# Designing a minibinder against a TusA family sulfurtransferase

The target was a sulfurtransferase of the TusA family from a Gammaproteobacteria bacterium, and the binder was a helical protein of 66 residues. All structures and binding effects described here were predicted by computer, and none was measured in a laboratory.

Target sequence: MNPDKNTLDTIGLLCPIPLIRAQDFVRELAPGTKFLLLASDPGVYYDIPAWCRMHGHELVSVEETQSECVIQMWIQTANKA

Starting binder: SDEEIRRLRRELDRIARRVKRSRSPRIKRQFRAMRKVLKRAERERDEDLADLLAIFIPRLIAALNA

The two are predicted to dock like this:
């Protein structure tokens, strides 16, 4: 696990593992918490938005570093009751 | 719900034959991971985990159709 409490590192992992990890990760976060997902599998471009829509999370931003080909997704967990 | 989880199980069982015929190690690995997720969702009656299968199954079918 990434030592940063709010960063989930899934670099090198292939679909569907990044999303499985994300689902487990958010269960330990308070509602309305932002976290950073790091990924290298382009499947997250489909998986993460779909997952956010299903669970009420907000995909805050998506960036991709060109030099390292790392996808960075900031996600805010649902404010849910 | 139990009904949604049973539907997802039937869908995975239906595509298992196509996965067996596939030459793609990636597709086979993805299918195995999805089966593990299903077993966990069934055991824990975990609807959030089952919802992940609804995302993955259409993508796996598209890969099999390619």
């Amino acid at each position: 696990m990434n030592p940063d409490k709010n960063t989930l590192d899934t670099i090198g992992l292939l679909c569907p593992i990044p999303l499985i990890r994300a689902q487990d990760f958010v269960r330990e976060l308070a509602p309305g918490t932002k976290f950073l997902l790091l990924a290298s599998d382009p499947g997250v471009y489909y998986d993460i938005p779909a997952w956010c829509r299903m669970h009420g999370h907000e995909l805050v931003s998506v960036e991709e570093t060109q030099s390292e080909c790392v996808i960075q997704m900031w996600i805010q967990t649902a404010n849910k009751a | 719900s139990d009904e949604e989880i049973r539907r997802l199980r039937r869908e995975l069982d239906r595509i298992a034959r196509r996965v067996k015929r596939s030459r793609s190690p990636r597709i086979k690995r993805q299918f195995r991971a999805m089966r593990k997720v299903l077993k966990r969702a069934e055991r824990e009656r975990d609807e959030d985990l089952a919802d992940l299968l609804a995302i993955f199954i259409p993508r796996l079918i598209a890969a099999l159709n390619a």

The starting design sat on the target through its second and third helices. From helix 2, Gln30, Ala33 and Val37 covered the target's Pro16 and Ile20. From helix 3, Leu52, Ile55 and Phe56 lay on a largely nonpolar surface around the target's Leu19 and Trp51. Salt bridges lined the edges, joining binder Arg26, Arg40, Asp46 and Arg59 to target Asp41, Asp24, Arg27 and Asp47, respectively.

Mutations were made in the binder only, and each mutant was compared with the baseline, the best design up to that point.

## 1. Q30H/D51P/F56Y

The calculation strongly disfavored Q30H/D51P/F56Y, and no reliable binding pose emerged. Gln30 had hydrogen-bonded to the backbone of target Cys15, Asp51 had rested on target Met54, and Phe56 had covered the patch around target Pro16 and Leu19. Proline may have disrupted helix 3, or tyrosine may have buried a hydroxyl, but the effects could not be separated.

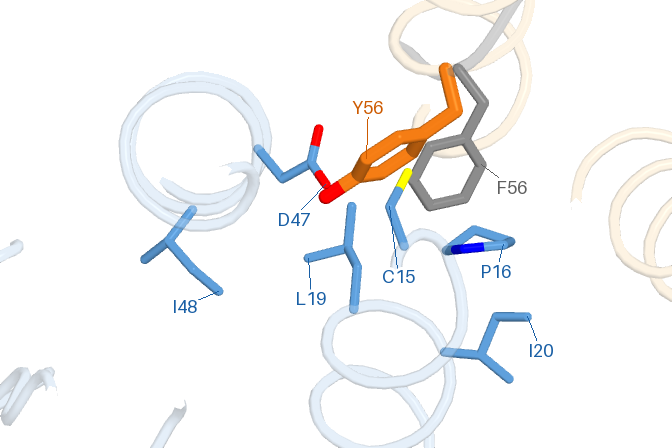
F56Y laid onto the earlier design's pose near target Cys15, Pro16, Leu19 and Asp47, with the old side chain gray, the new one orange and target residues blue. Throughout, dashed lines are the polar contacts of just the one model drawn; the text follows the consensus of the predictions, so the two can differ.

## 2. R40A/L49K/R59N

R40A/L49K/R59N was heavily disfavored and could not be placed on the target with confidence. The mutant gave up the arginines that paired with target Asp24 and Asp47, and put a lysine where Leu49 had grazed target Arg27. Lost attraction and new repulsion were both plausible causes.

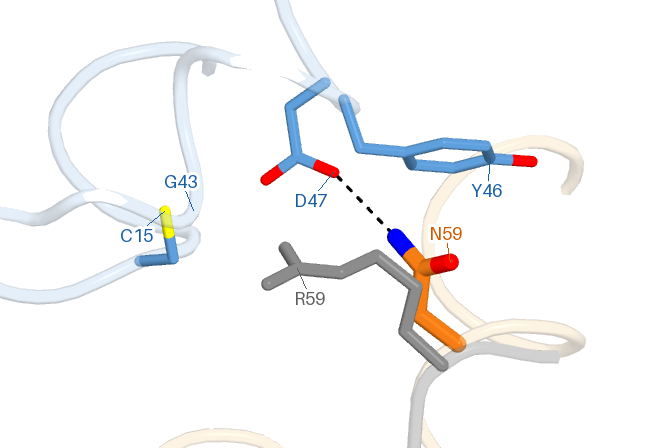
R59N beside target Gly43, Tyr46 and Asp47.

## 3. V37L

On its own, V37L was strongly disfavored. Val37, in helix 2, had packed against target Ile20, whereas the leucine mutant had no dependable pose. The longer side chain may have been hard to accommodate among the neighbors it had in this design.

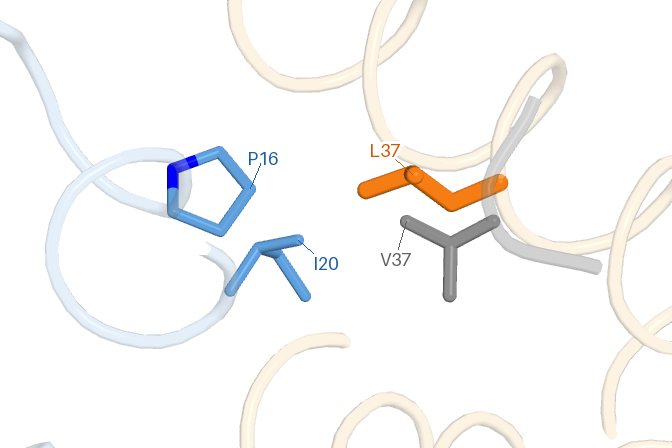
V37L near target Pro16 and Ile20.

## 4. A33V

The calculation favored A33V, which became the baseline. Like alanine, valine lay against target Pro16, and its extra methyl groups probably covered the nonpolar ring more fully. The salt bridge from binder Arg26 to target Asp41 disappeared, suggesting that it was dispensable.

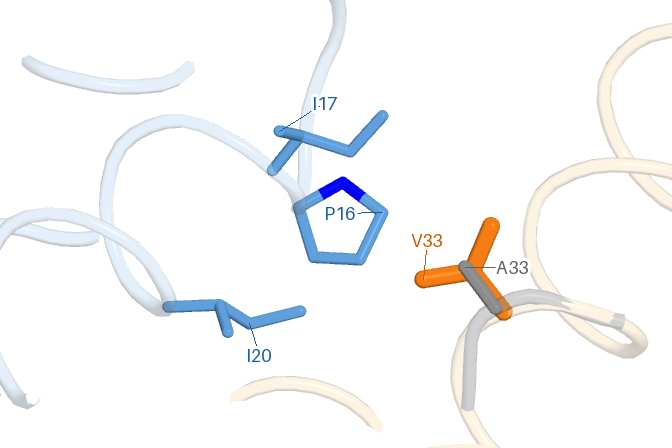
A33V with target Pro16, Ile17 and Ile20.

## 5. R26K/R59M

R26K/R59M was disfavored. Position 26 had only brushed target Asp41, so lysine there had little to lose. Met59 kept arginine's packing on target Tyr46 but could not pair with target Asp47. That missing salt bridge seemed the likelier cost, and a new contact between binder Phe56 and target Cys15 did not make up the difference.

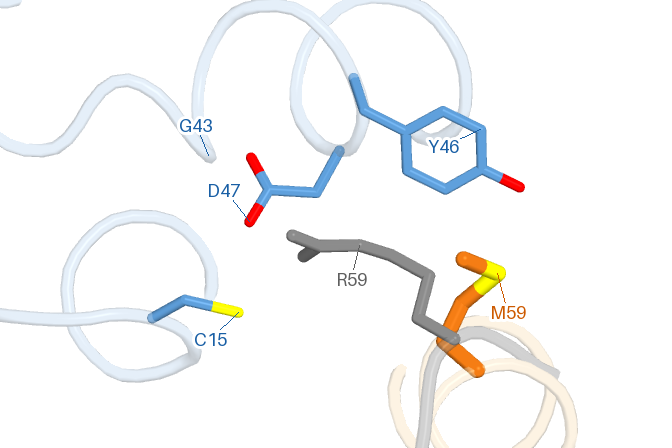
R59M next to target Tyr46 and Asp47.

## 6. I55L/F56L

I55L/F56L left the prediction essentially unchanged, so the baseline stayed. In helix 3, Leu55 held on to target Ala50, Trp51 and Met54 but let go of Leu19 and Tyr46. Leu56 kept target Pro16 and Leu19 while losing Ile20 and Asp47. New packing, of binder Val33 on target Ile17 and binder Asp48 on target Gln23, may have balanced these losses.

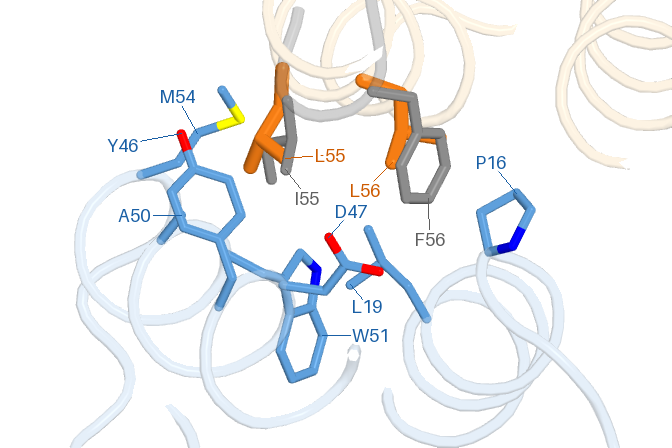
I55L/F56L against target Pro16, Leu19, Ala50, Trp51 and Met54.

## 7. V37L

V37L, now made alongside Val33, was again strongly disfavored. Valine's packing on target Ile20 gave way to a complex with no trustworthy pose. Enlarging the residue one helical turn away had evidently not been enough to make leucine fit.

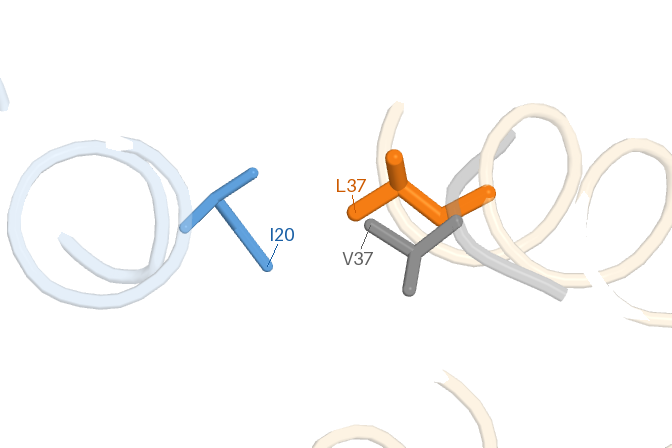
V37L beside target Ile20.

## 8. R32K/D48E

The calculation was indifferent to R32K/D48E, and it was not kept. Position 32 had no stable target contact with either side chain. Glu48, early in helix 3, still touched target His55, and its longer reach added a hydrogen bond to target Gln23 and a salt bridge to Arg27. Such exposed polar contacts may gain little because water competes for them.

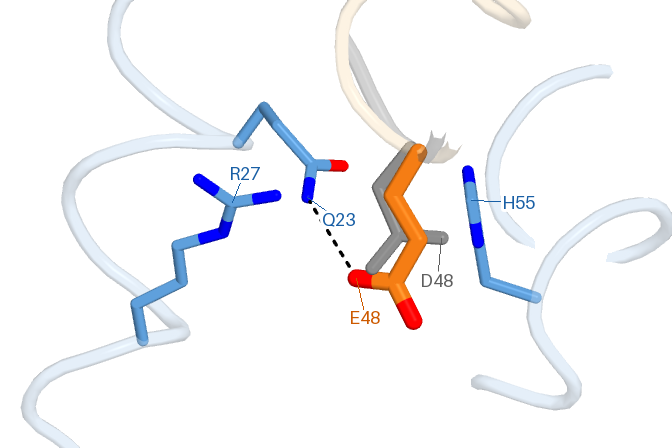
D48E among target Gln23, Arg27 and His55.

## 9. L52Q

L52Q was sharply disfavored, leaving no credible pose. Leu52 had sat in the middle of the interface, on target Leu19, Ile20 and Gln23. Glutamine is similar in size, so the likely problem was burying a polar amide against nonpolar side chains.

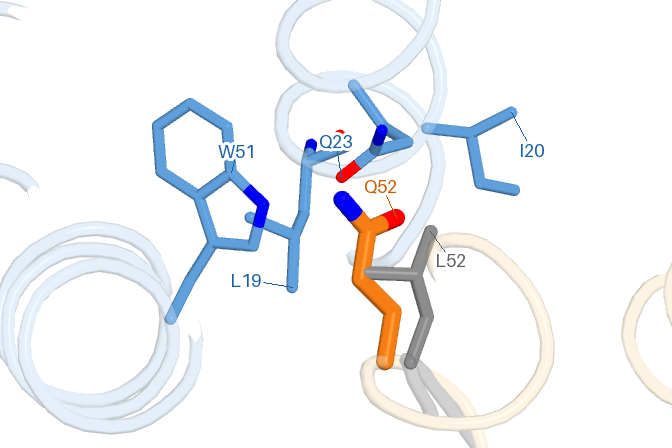
L52Q laid onto the earlier design's pose, with target Leu19, Ile20, Gln23 and Trp51.

## 10. R17E

R17E made no appreciable difference and was set aside. Neither side chain at this helix 1 position made lasting contact with the target, which probably explains why even a charge reversal was tolerated.

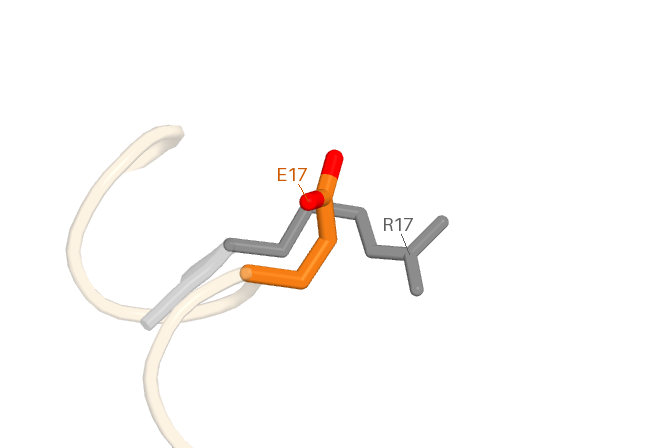
R17E, with no target residue close enough to be drawn.

## 11. L49F/R59Q

L49F/R59Q came out level with the baseline and was not adopted. Where Leu49 had only skimmed target Arg27, phenylalanine packed on target Ile20, Gln23 and Asp24. Gln59 stayed on target Tyr46 and replaced the salt bridge to Asp47 with a hydrogen bond, while binder Ile55 also reached Asp47. Extra packing may have offset a weaker polar link, or both changes may have been neutral.

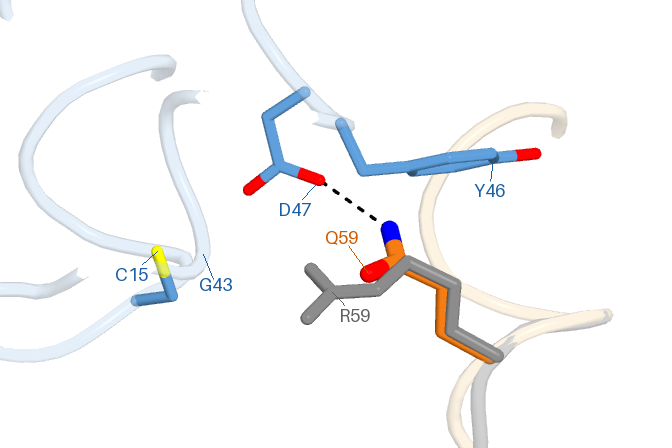
R59Q facing target Tyr46 and Asp47.

## 12. D48H

The calculation disfavored D48H. Histidine packed on target His55 just as aspartate had, so the contacts offered no direct explanation. Since glutamate had been tolerated here, negative charge near target Arg27 may have been what mattered.

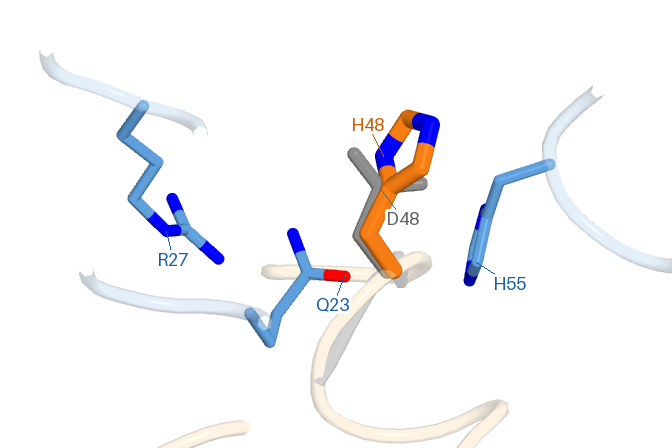
D48H near target Gln23, Arg27 and His55.

## 13. D2R/M34L/F56L

D2R/M34L/F56L was favored and became the baseline. Position 2, in helix 1, remained out of contact, while Leu34 in helix 2 lightly touched target Pro16, which methionine had not done steadily. Leu56 kept target Pro16 and Leu19 but released Ile20 and Asp47.

Elsewhere, binder Val33, Asp48 and Leu52 gained packing on target Ile17, Gln23 and Trp51, respectively, and binder Ile55 left target Tyr46. The smaller residue at 56 may have let the helices settle differently, although no single mutation could be credited.

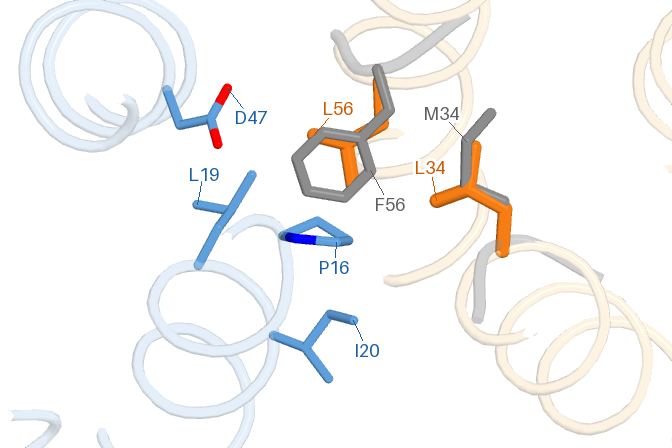
F56L and M34L with target Pro16, Leu19, Ile20 and Asp47.

## 14. V37L/A54E

The calculation favored V37L/A54E, and both mutations were carried forward. Leu37 packed on target Ile20 as valine had. Glu54, in helix 3, just reached target Met54, and binder Gln30 lost its packing on target Pro16.

These small changes did not explain why a mutation that had been so costly was now accepted. Leu34 and Leu56 may have made room for it, or Glu54 may have compensated. The effect of V37L apparently depended on the rest of the binder.

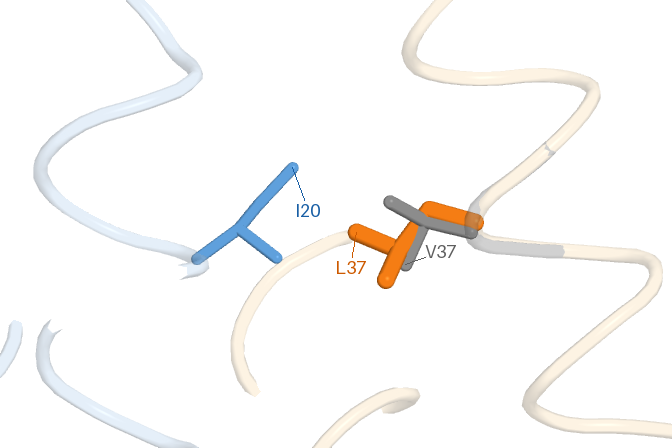
V37L against target Ile20.

## 15. D46L/D48Y/R59M

D46L/D48Y/R59M was strongly disfavored, with no convincing pose. Asp46, in the loop before helix 3, and Asp48 had both formed salt bridges with target Arg27 in this baseline, while Arg59 had paired with target Asp47. Replacing them all with uncharged residues probably stripped too much electrostatic support from the edges of the interface.

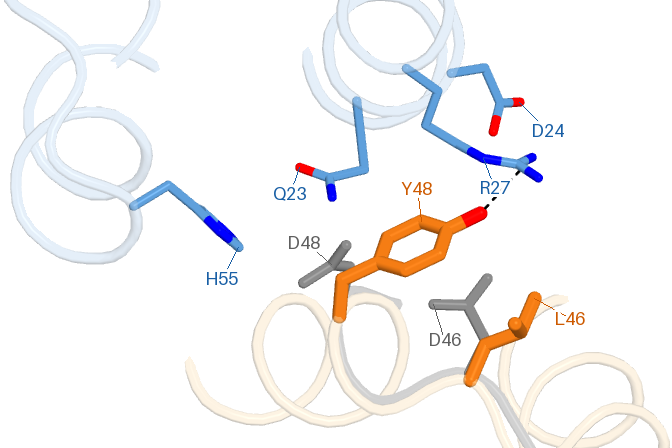
D48Y and D46L near target Gln23, Asp24, Arg27 and His55.

## 16. L8A

L8A was neither favored nor disfavored, and leucine was retained. This helix 1 position had no steady target contact before or after. A hydrogen bond appeared between binder Asp51 and target His55 but brought no net benefit.

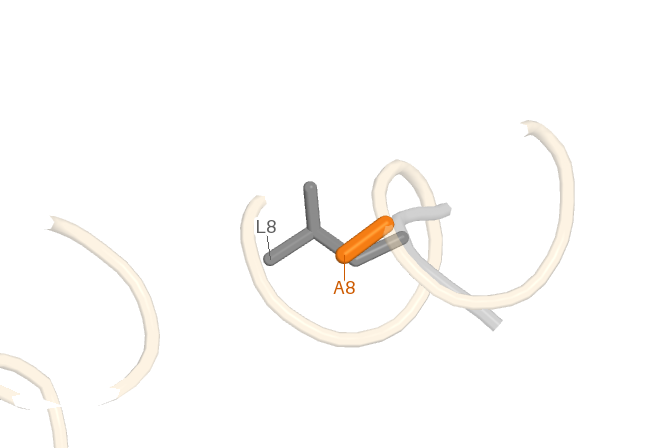
L8A, too far from the target for any of its residues to be drawn.

## 17. L56F

Restoring phenylalanine with L56F was heavily disfavored. The ring added target Cys15 and Asp47 to leucine's contacts with Pro16 and Leu19, and binder Ile55 regained target Tyr46. However, binder Arg29 came off target Leu14, and binder Asp48 lost its salt bridge to target Arg27.

Phenylalanine had been acceptable in earlier designs. With Leu34 and Leu37 now present, its bulk may have shifted the binder at the expense of those outer contacts.

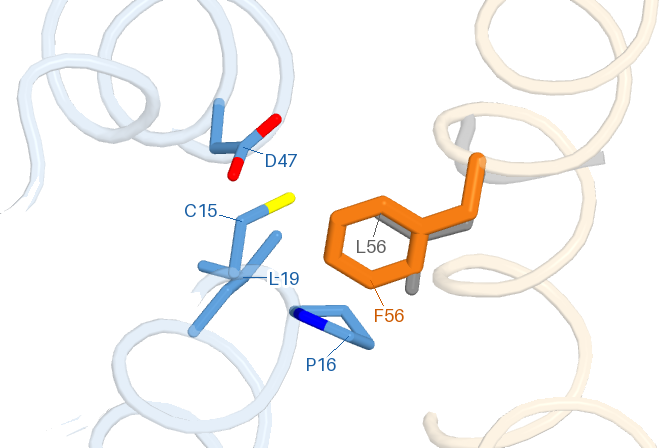
L56F over target Cys15, Pro16, Leu19 and Asp47.

## 18. R26K

The prediction hardly moved with R26K, so arginine stayed. Neither residue held a contact with the target. This supported the inference that R59M had caused the loss in mutant 5, although the baseline had changed since then.

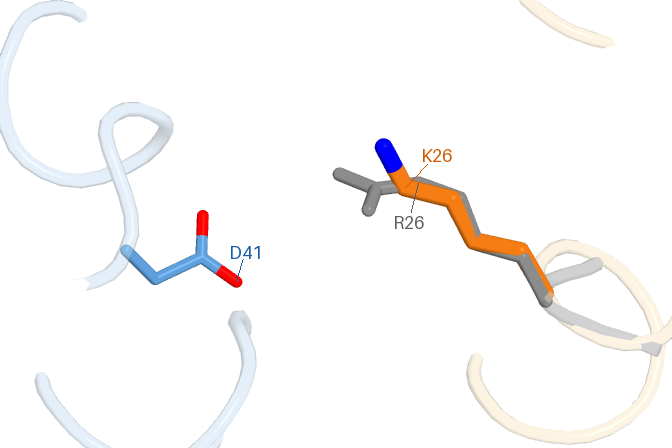
R26K near target Asp41.

## 19. R40M

R40M was disfavored by the calculation. Arg40, in helix 2, had formed a salt bridge with target Asp24 despite lying near the like charge of target Arg27. Methionine found no stable contact, suggesting that the attraction had outweighed the repulsion.

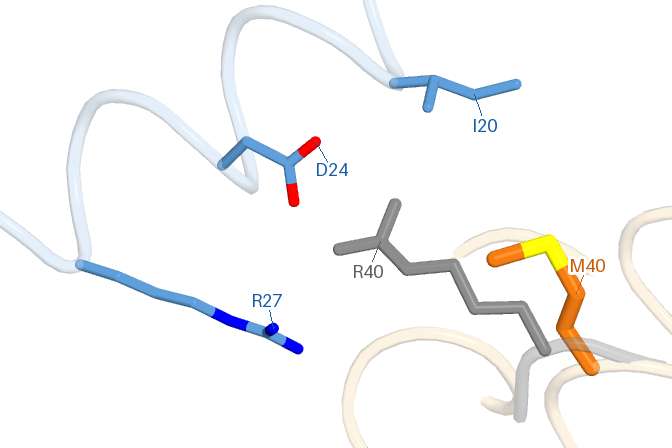
R40M near target Ile20, Asp24 and Arg27.

## What this target wants from a binder

The best design was mutant 14, which carried D2R/A33V/M34L/V37L/A54E/F56L. The calculation favored it greatly over the start and placed its interface with confidence.

Final binder: SREEIRRLRRELDRIARRVKRSRSPRIKRQFRVLRKLLKRAERERDEDLADLLEILIPRLIAALNA

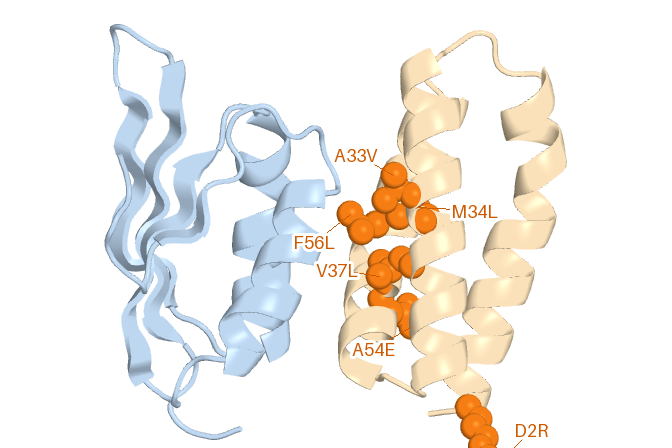
The whole final complex, with the target pale blue, the binder pale orange and the side chains that differ from the start as orange spheres.

The predictions favored an aliphatic center. Binder Val33 and Leu37 covered target Pro16 and Ile20, Leu52 lay on target Leu19, Ile20 and Trp51, Ile55 met target Ala50, Trp51 and Met54, and Leu56 sat on target Pro16 and Leu19. The preferred size depended on context, since Leu37 was accepted only in a design that also had Leu34, Glu54 and Leu56.

Around that center, the predictions favored complementary charge: arginines at binder positions 40 and 59 for target Asp24 and Asp47, and acidic residues at 46 and 48 near target Arg27. Binder Arg29 added a hydrogen bond to the backbone of target Cys15, though it was never varied. Binder positions 8, 17, 26 and 32 tolerated the changes tried.

The predictions argued against a polar residue at 52, phenylalanine at 56 in the final setting, and replacing the edge charges with side chains unable to keep their polar partners. Added contacts alone did not reliably improve predicted binding.